Engineer: The target is a phage tail assembly protein from Gammaproteobacteria: MENPNSATITLNVPIKTSDKPIGSFTMRKPSAGELRGVKLFDMMQGDTAAYIEVLPRVTNPALTKGQAASLDLSDILQVMEKVGDWFAGKSESTPAA

The starting design is a 63-residue minibinder: MAEVVRLIGEQASGPEAEELLRRAEKLNPTKVRILLRAGLITPRQARRMRRSFRRDIRRLRAQ

Predicted structure:
């Protein structure tokens, strides 16, 4: 059972680095401090700049802004879907179904 | 979500673009609901955001 405040993101397109490509990373639910300088409105509107600012704060291995900016569109959508689930409360351990 | 739709139109095509659009369509109502619950938008603004999103999707699918 996964931690409801953490998610593993398996990338469809690995991030290239100077060493080994990043094929997956973990991401945790951003805290109020980790959202500093980022508007919830922008994140909910799919503003990729907001995610590029937040991802380095909440990922392991910690992505650089450049690496976050290089995410494939399918993978950034994966991130946005997880964030939406966290803020909507859909990460309940026992949903009705 | 306008930026996501625009990026899909710029970077994907065919079945890949359609799948990404479906994911965006599913995600948009949740995003609007979060903003409404947080008091960051009004019901009128929420309606406008949903309408604008559907328009953008329709335009992209018509290309």
């Amino acid at each position: 059972m996964e931690n409801p405040n953490s998610a593993t993101i398996t990338l469809n397109v690995p991030i290239k680095t100077s060493d080994k490509p990043i094929g997956s990373f973990t991401m945790r639910k951003p805290s109020a401090g980790e959202l500093r300088g980022v508007k919830l409105f922008d994140m909910m509107q799919g503003d990729t700049a907001a995610y590029i600012e937040v991802l380095p704060r909440v990922t392991n291995p910690a992505l650089t802004k450049g690496q976050a900016a290089s995410l494939d569109l399918s993978d950034i959508l994966q991130v946005m879907e997880k964030v939406g689930d966290w803020f909507a409360g859909k990460s309940e351990s026992t949903p009705a179904a | 979500m306008a930026e996501v739709v625009r990026l899909i139109g710029e970077q994907a095509s065919g079945p890949e673009a359609e799948e990404l659009l479906r994911r965006a369509e599913k995600l948009n109502p949740t995003k609007v609901r979060i903003l409404l619950r947080a008091g960051l938008i009004t019901p009128r603004q929420a309606r406008r955001m949903r309408r604008s999103f559907r328009r953008d999707i329709r335009r992209l699918r018509a290309q």

How does it sit?

Analyst: Its first two helices lie against a mostly helical, largely hydrophobic face of the target. Binder V4, L7, I8 and L20 gather around target L73 and L77, while binder L27, K31, I34 and L35 follow the surface from target M80 toward M44 and F41. Polar contacts come from binder residues including M1, E3 and R23. All structures and outcomes here come from computational prediction, with no binding measured.

Engineer: The first step is V4L+L20R+L27I. V4 touches target G46, L77 and M80, L20 lies on L73, S74 and L77, and L27 rests on M80 and E81. What happens?

Analyst: It ranks far worse than the starting design, which remains the reference. The variant has no reliable placement, so its contacts are unknown. Putting a charged arginine against target leucines could be costly, but the three edits can't be separated.

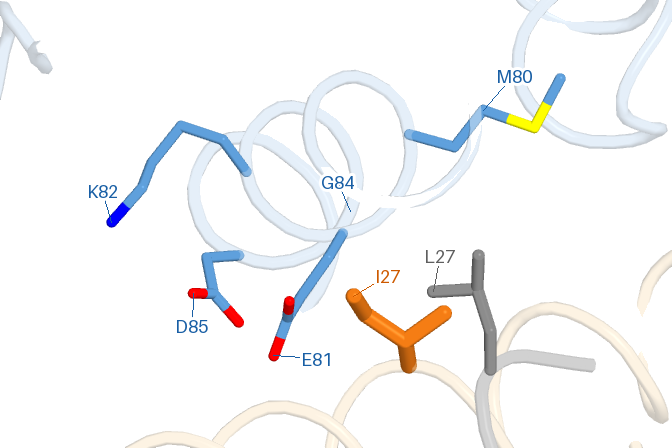
L27I beside target M80, E81 and G84, with the old side chain gray, the new one orange and target residues blue. These views use one predicted model apiece and draw its polar contacts as dashes; the text follows the consensus of the predictions, so the two can differ.

Engineer: What about M1H? M1 rests against target Q45, and their backbones share a hydrogen bond.

Analyst: The complex is predicted to be strongly destabilized, and the binder's position becomes uncertain. Histidine could make the same backbone bond, so the loss may lie in methionine's flexible, nonpolar side chain.

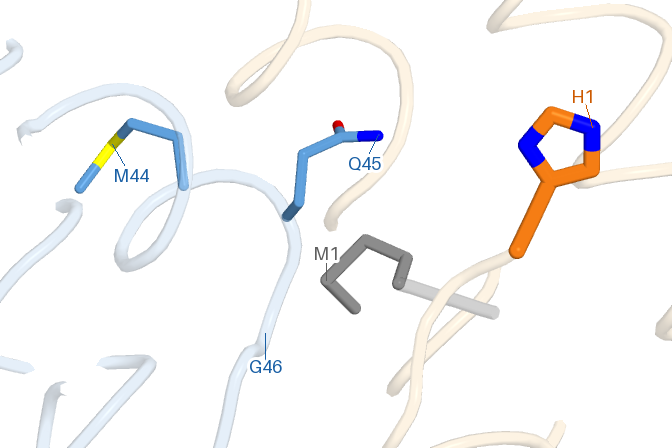
M1H near target M44, Q45 and G46, with the variant laid onto the earlier design's pose.

Engineer: Next is L27Y, at the leucine that covers target M80 and E81.

Analyst: That ranks lower than the reference, with no dependable binding arrangement. Tyrosine's long, rigid ring may not fit where leucine lies between the helices.

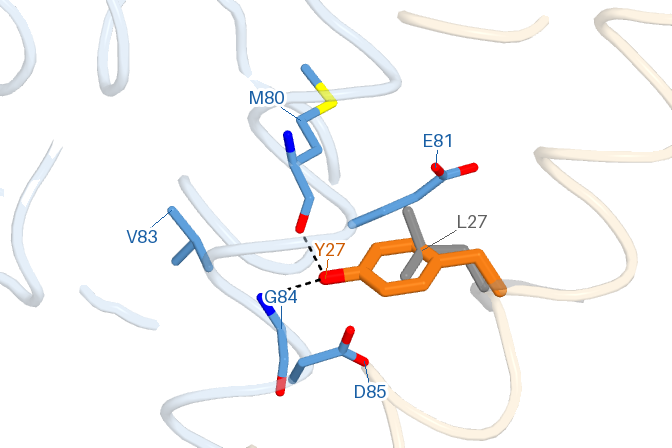
L27Y beside target M80, E81 and G84.

Engineer: And L27N, replacing that same contact with M80 and E81?

Analyst: Binding is predicted to be much weaker, again without a settled pose. Asparagine is close to leucine in size but polar, making it a poor cover for methionine. Taken with tyrosine, it suggests that both shape and hydrophobicity matter here.

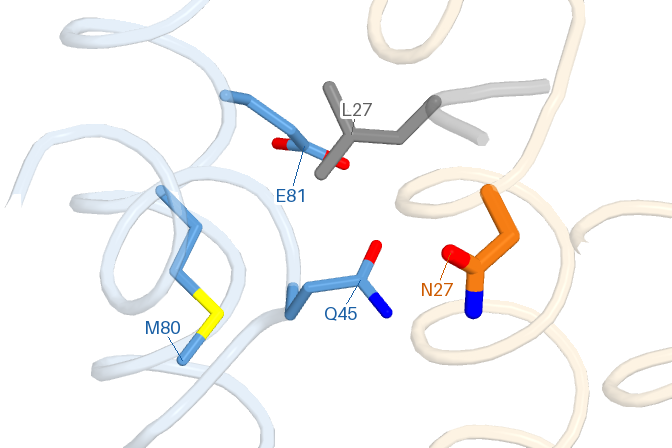
L27N near target M80 and E81, with the variant overlaid on the earlier design's pose.

Engineer: R23 hydrogen bonds to the backbone and side chain of target S74 and forms a salt bridge with E81. How does R23K fare?

Analyst: Far worse than the reference, and the docking is uncertain. Lysine keeps the positive charge, so charge alone seems insufficient. Arginine's broad guanidinium group can donate hydrogen bonds in several directions, which probably lets it serve S74 and E81 together.

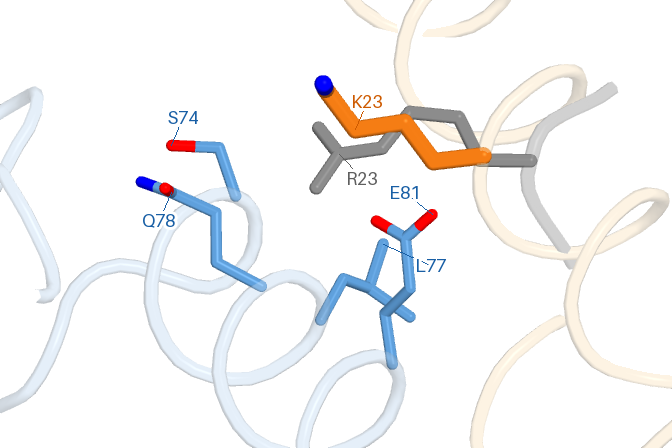
R23K among target S74, L77, Q78 and E81.

Engineer: L20V changes the leucine lying on target L73, S74 and L77. What follows?

Analyst: The design ranks much lower and can't be placed with confidence. Valine is still hydrophobic, but it is shorter and less favorable in a helix, so it may fail to reach the target or to support the binder's second helix.

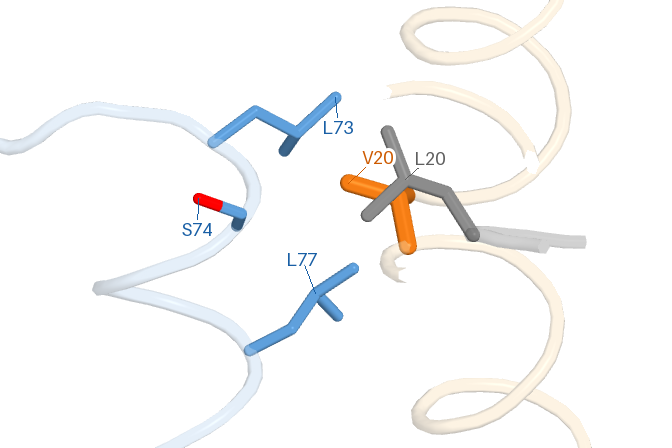
L20V facing target L73, S74 and L77.

Engineer: Back at the arginine that links target S74 and E81, what does R23T do?

Analyst: It is predicted to destabilize the complex greatly, leaving no trustworthy pose. Threonine has neither the charge nor the reach for that link. As with lysine, the likely problem is losing arginine's particular geometry.

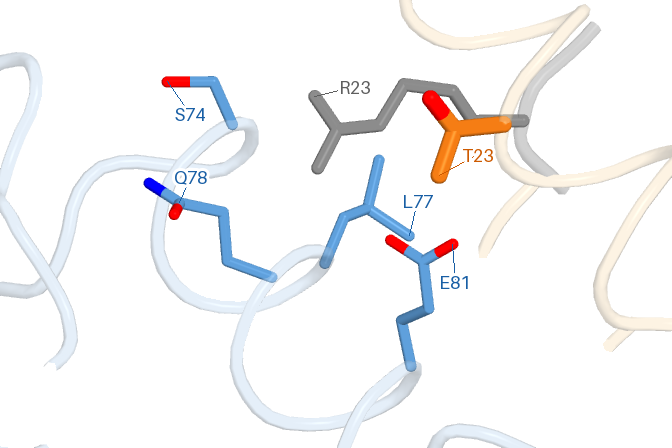
R23T with target S74, L77, Q78 and E81.

Engineer: Now V4E+R33H+L35Y. V4 meets target G46, L77 and M80, R33 has no steady target contact, and L35 sits on F41 and M44.

Analyst: Together they rank far worse, and the arrangement is unresolved. Glutamate could bury a charge in nonpolar surroundings, and tyrosine could crowd target F41, though neither idea is tested alone.

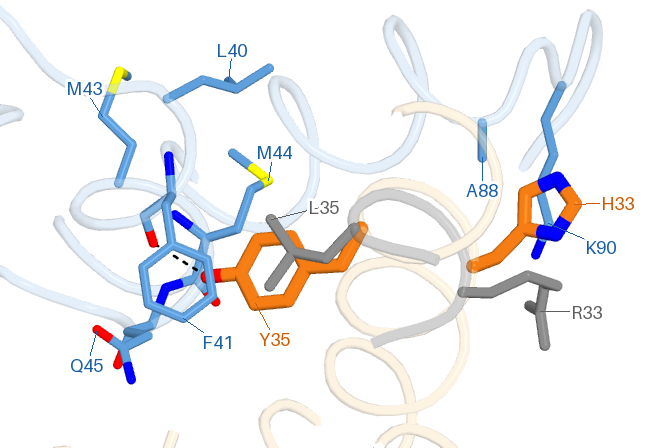
L35Y and R33H with nearby target residues, including F41, M44 and A88.

Engineer: M49, on the binder's third helix, leans on target Q45. What about M49S?

Analyst: Weaker binding is predicted, with no clear pose. Serine is probably too short to reach Q45, and it may also loosen the binder's own packing. The starting design is still the reference.

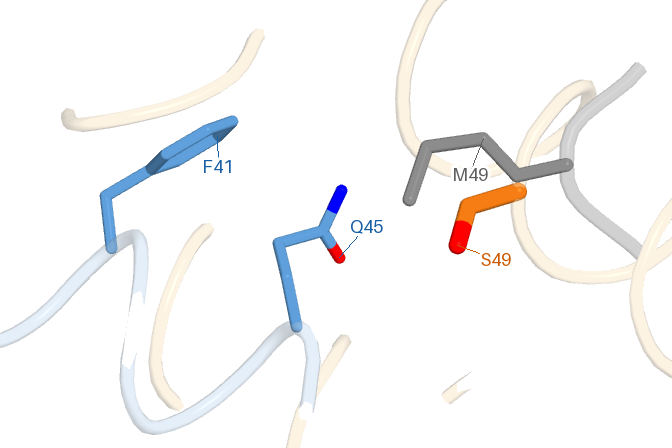
M49S near target F41 and Q45.

Engineer: Then comes K31F. The lysine lies against target M44 and hydrogen bonds to the backbone of M80.

Analyst: This ranks far better and becomes the reference. F31 packs against target M44, M80 and G84, while binder V4 loses touch with L77. Methionines pack well with aromatic rings, and glycine leaves room on the target helix for a broad side chain. Filling that space without burying a charge probably outweighs the lost hydrogen bond.

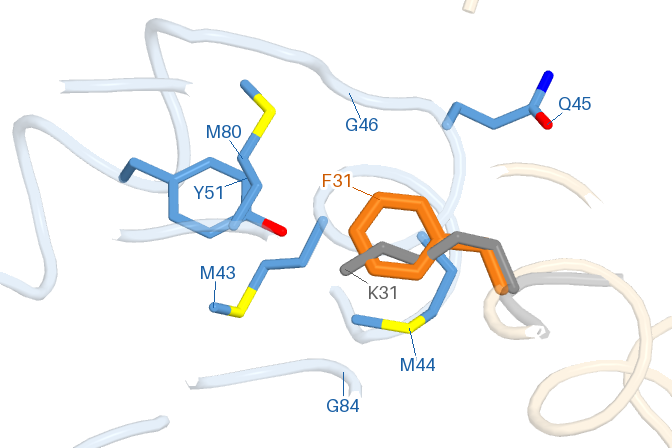
K31F among target M44, Y51, M80 and G84.

Engineer: On that reference, what does Q45E do? This is the binder's own Q45, which has no steady contact with the target.

Analyst: The ranking is essentially unchanged, and the edit isn't kept. The glutamate makes no steady contact either, so its charge presumably has little effect on the interface.

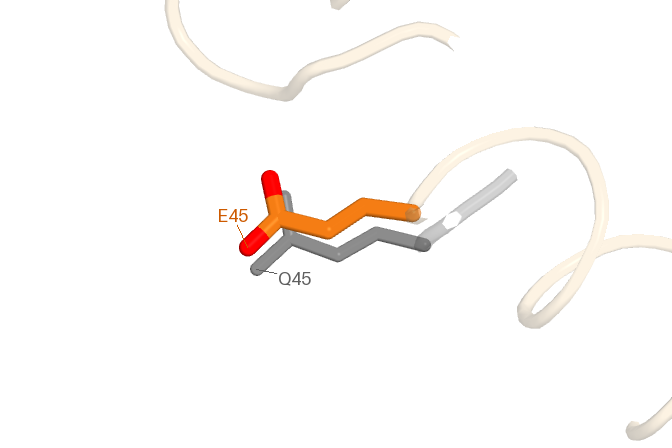
Q45E on the binder, with no target residue close enough to be drawn.

Engineer: Next is M1F+P15E+F31M. M1 packs and backbone-bonds with target Q45, P15 has no steady contact, and F31 touches M44, M80 and G84.

Analyst: The combination ranks worse. F1 keeps the Q45 contacts and adds target G46, E15 stays clear of the target, and M31 touches the same residues as the ring did. However, binder E3 loses its bond to the backbone of target T48, and V4 leaves G46. Either a shift of the first helix or a looser fit at 31 could be responsible.

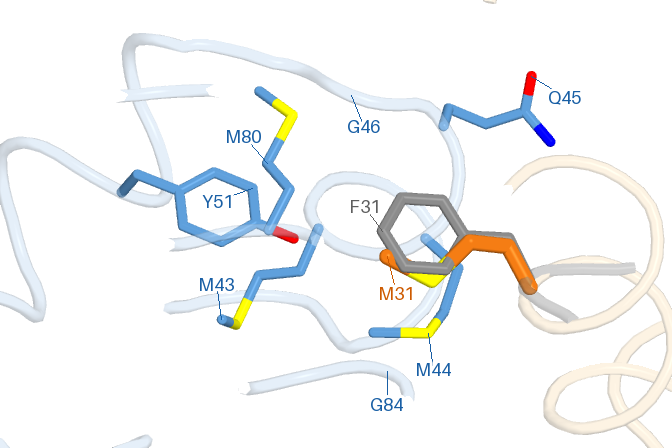
F31M beside target M44, M80 and G84.

Engineer: And L7Y+A24L+F31A? L7 lies on target L73, A24 only grazes L77, and F31 spans M44, M80 and G84.

Analyst: This one is predicted to bind more weakly than the reference. Y7 still meets L73 and L24 still just brushes L77, but A31 reaches only M44. Binder M1 gains contact with target M80 and a backbone bond to Q45, while R23 stops packing against L77. Emptying the space under the ring is a plausible cause, though it isn't isolated.

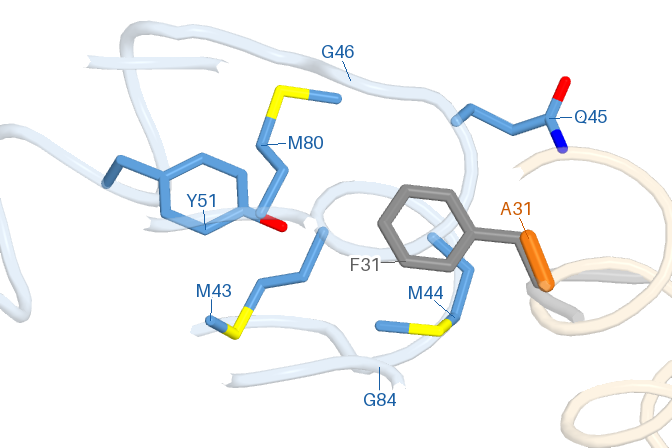
F31A beside target M44, M80 and G84.

Engineer: What about E19R+L21A+T30I? Neither E19 nor L21 has a steady target contact, and T30 rests on target G84.

Analyst: It ranks higher, and all three edits join F31 in the new reference. I30 also rests on G84, and R19 and A21 make no steady contact, so the contacts don't explain the gain. Isoleucine may offer a better nonpolar cover for the glycine, or the edits may steady the binder's helix, but none can take the credit alone.

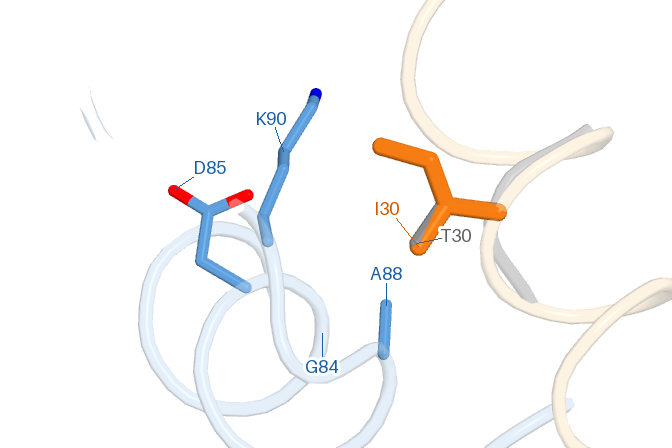
T30I near target G84, D85 and A88.

Engineer: Now I30K+F31M+A62S. I30 covers target G84, F31 lies on M44, M80 and G84, and A62 has no steady contact.

Analyst: The result ranks lower, so the reference stands. K30 touches target G84 and A88 and forms a salt bridge with D85, M31 keeps the ring's partners, and S62 stays out of contact. An exposed salt bridge often gains little, because both charges already interact well with water. Both variants carrying F31M rank worse, which hints that the ring matters, although each has other edits.

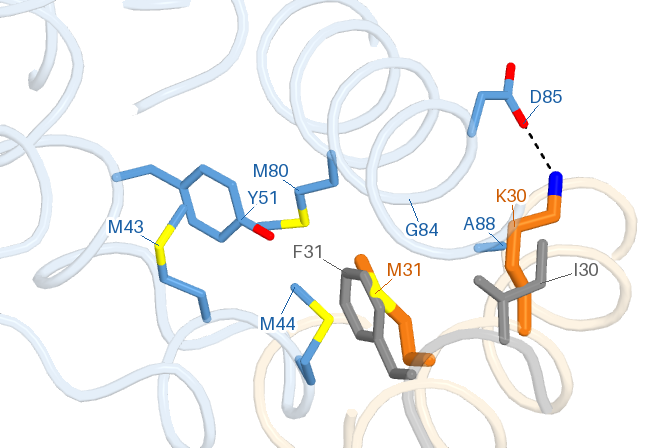
F31M and I30K with target M44, M80, G84, D85 and A88.

Engineer: I8 packs against target L73. How does I8F compare?

Analyst: It ranks far worse. F8 only skims target L73 and L77, while binder E3 loses its packing on T48 and V4 loses G46. The ring probably fits poorly here and nudges the first helix away.

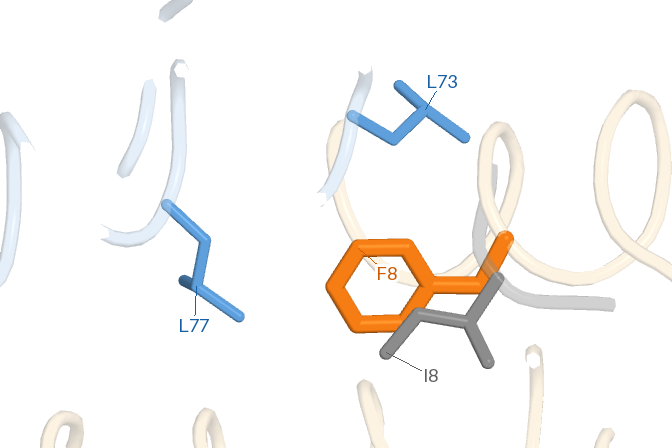
I8F near target L73 and L77.

Engineer: Which design is best overall?

Analyst: The one carrying E19R+L21A+T30I+K31F. It ranks far better than the start, and its interface is predicted with confidence. Its sequence is: MAEVVRLIGEQASGPEAERLARRAEKLNPIFVRILLRAGLITPRQARRMRRSFRRDIRRLRAQ

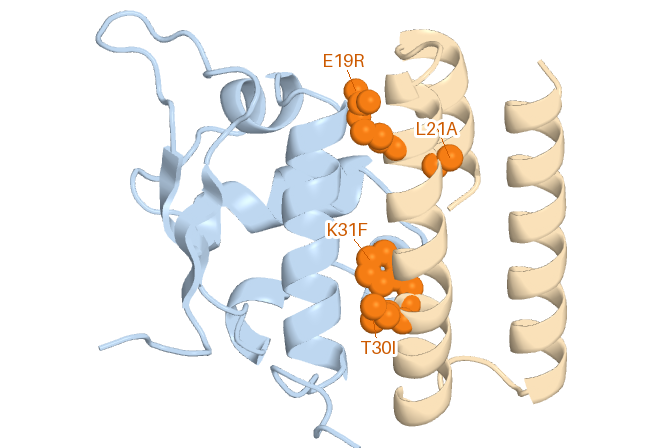
The final complex, with the target pale blue, the binder pale orange and side chains that differ from the start shown as orange spheres.

Engineer: So what does this target want from a binder?

Analyst: The predictions favor a well-fitted hydrophobic surface with a few precise polar contacts. The clearest preference is for phenylalanine at binder position 31, against target M44, M80 and G84. Around it, the best design has leucine at 27, isoleucine at 30, and I34 and L35 extending toward target F87 and F41, though 30, 34 and 35 aren't tested alone. Near target L73 and S74, isoleucine is favored at binder position 8 and leucine at 20. Arginine at 23 is favored for linking target S74 and E81, and methionines at 1 and 49 for flanking target Q45.

The predictions argue against a ring at 8, tyrosine or asparagine at 27, and shorter side chains at 20 or 49. Even swaps that look conservative, such as R23K and L20V, rank far worse, so matching a residue's general chemistry appears insufficient without its shape and reach.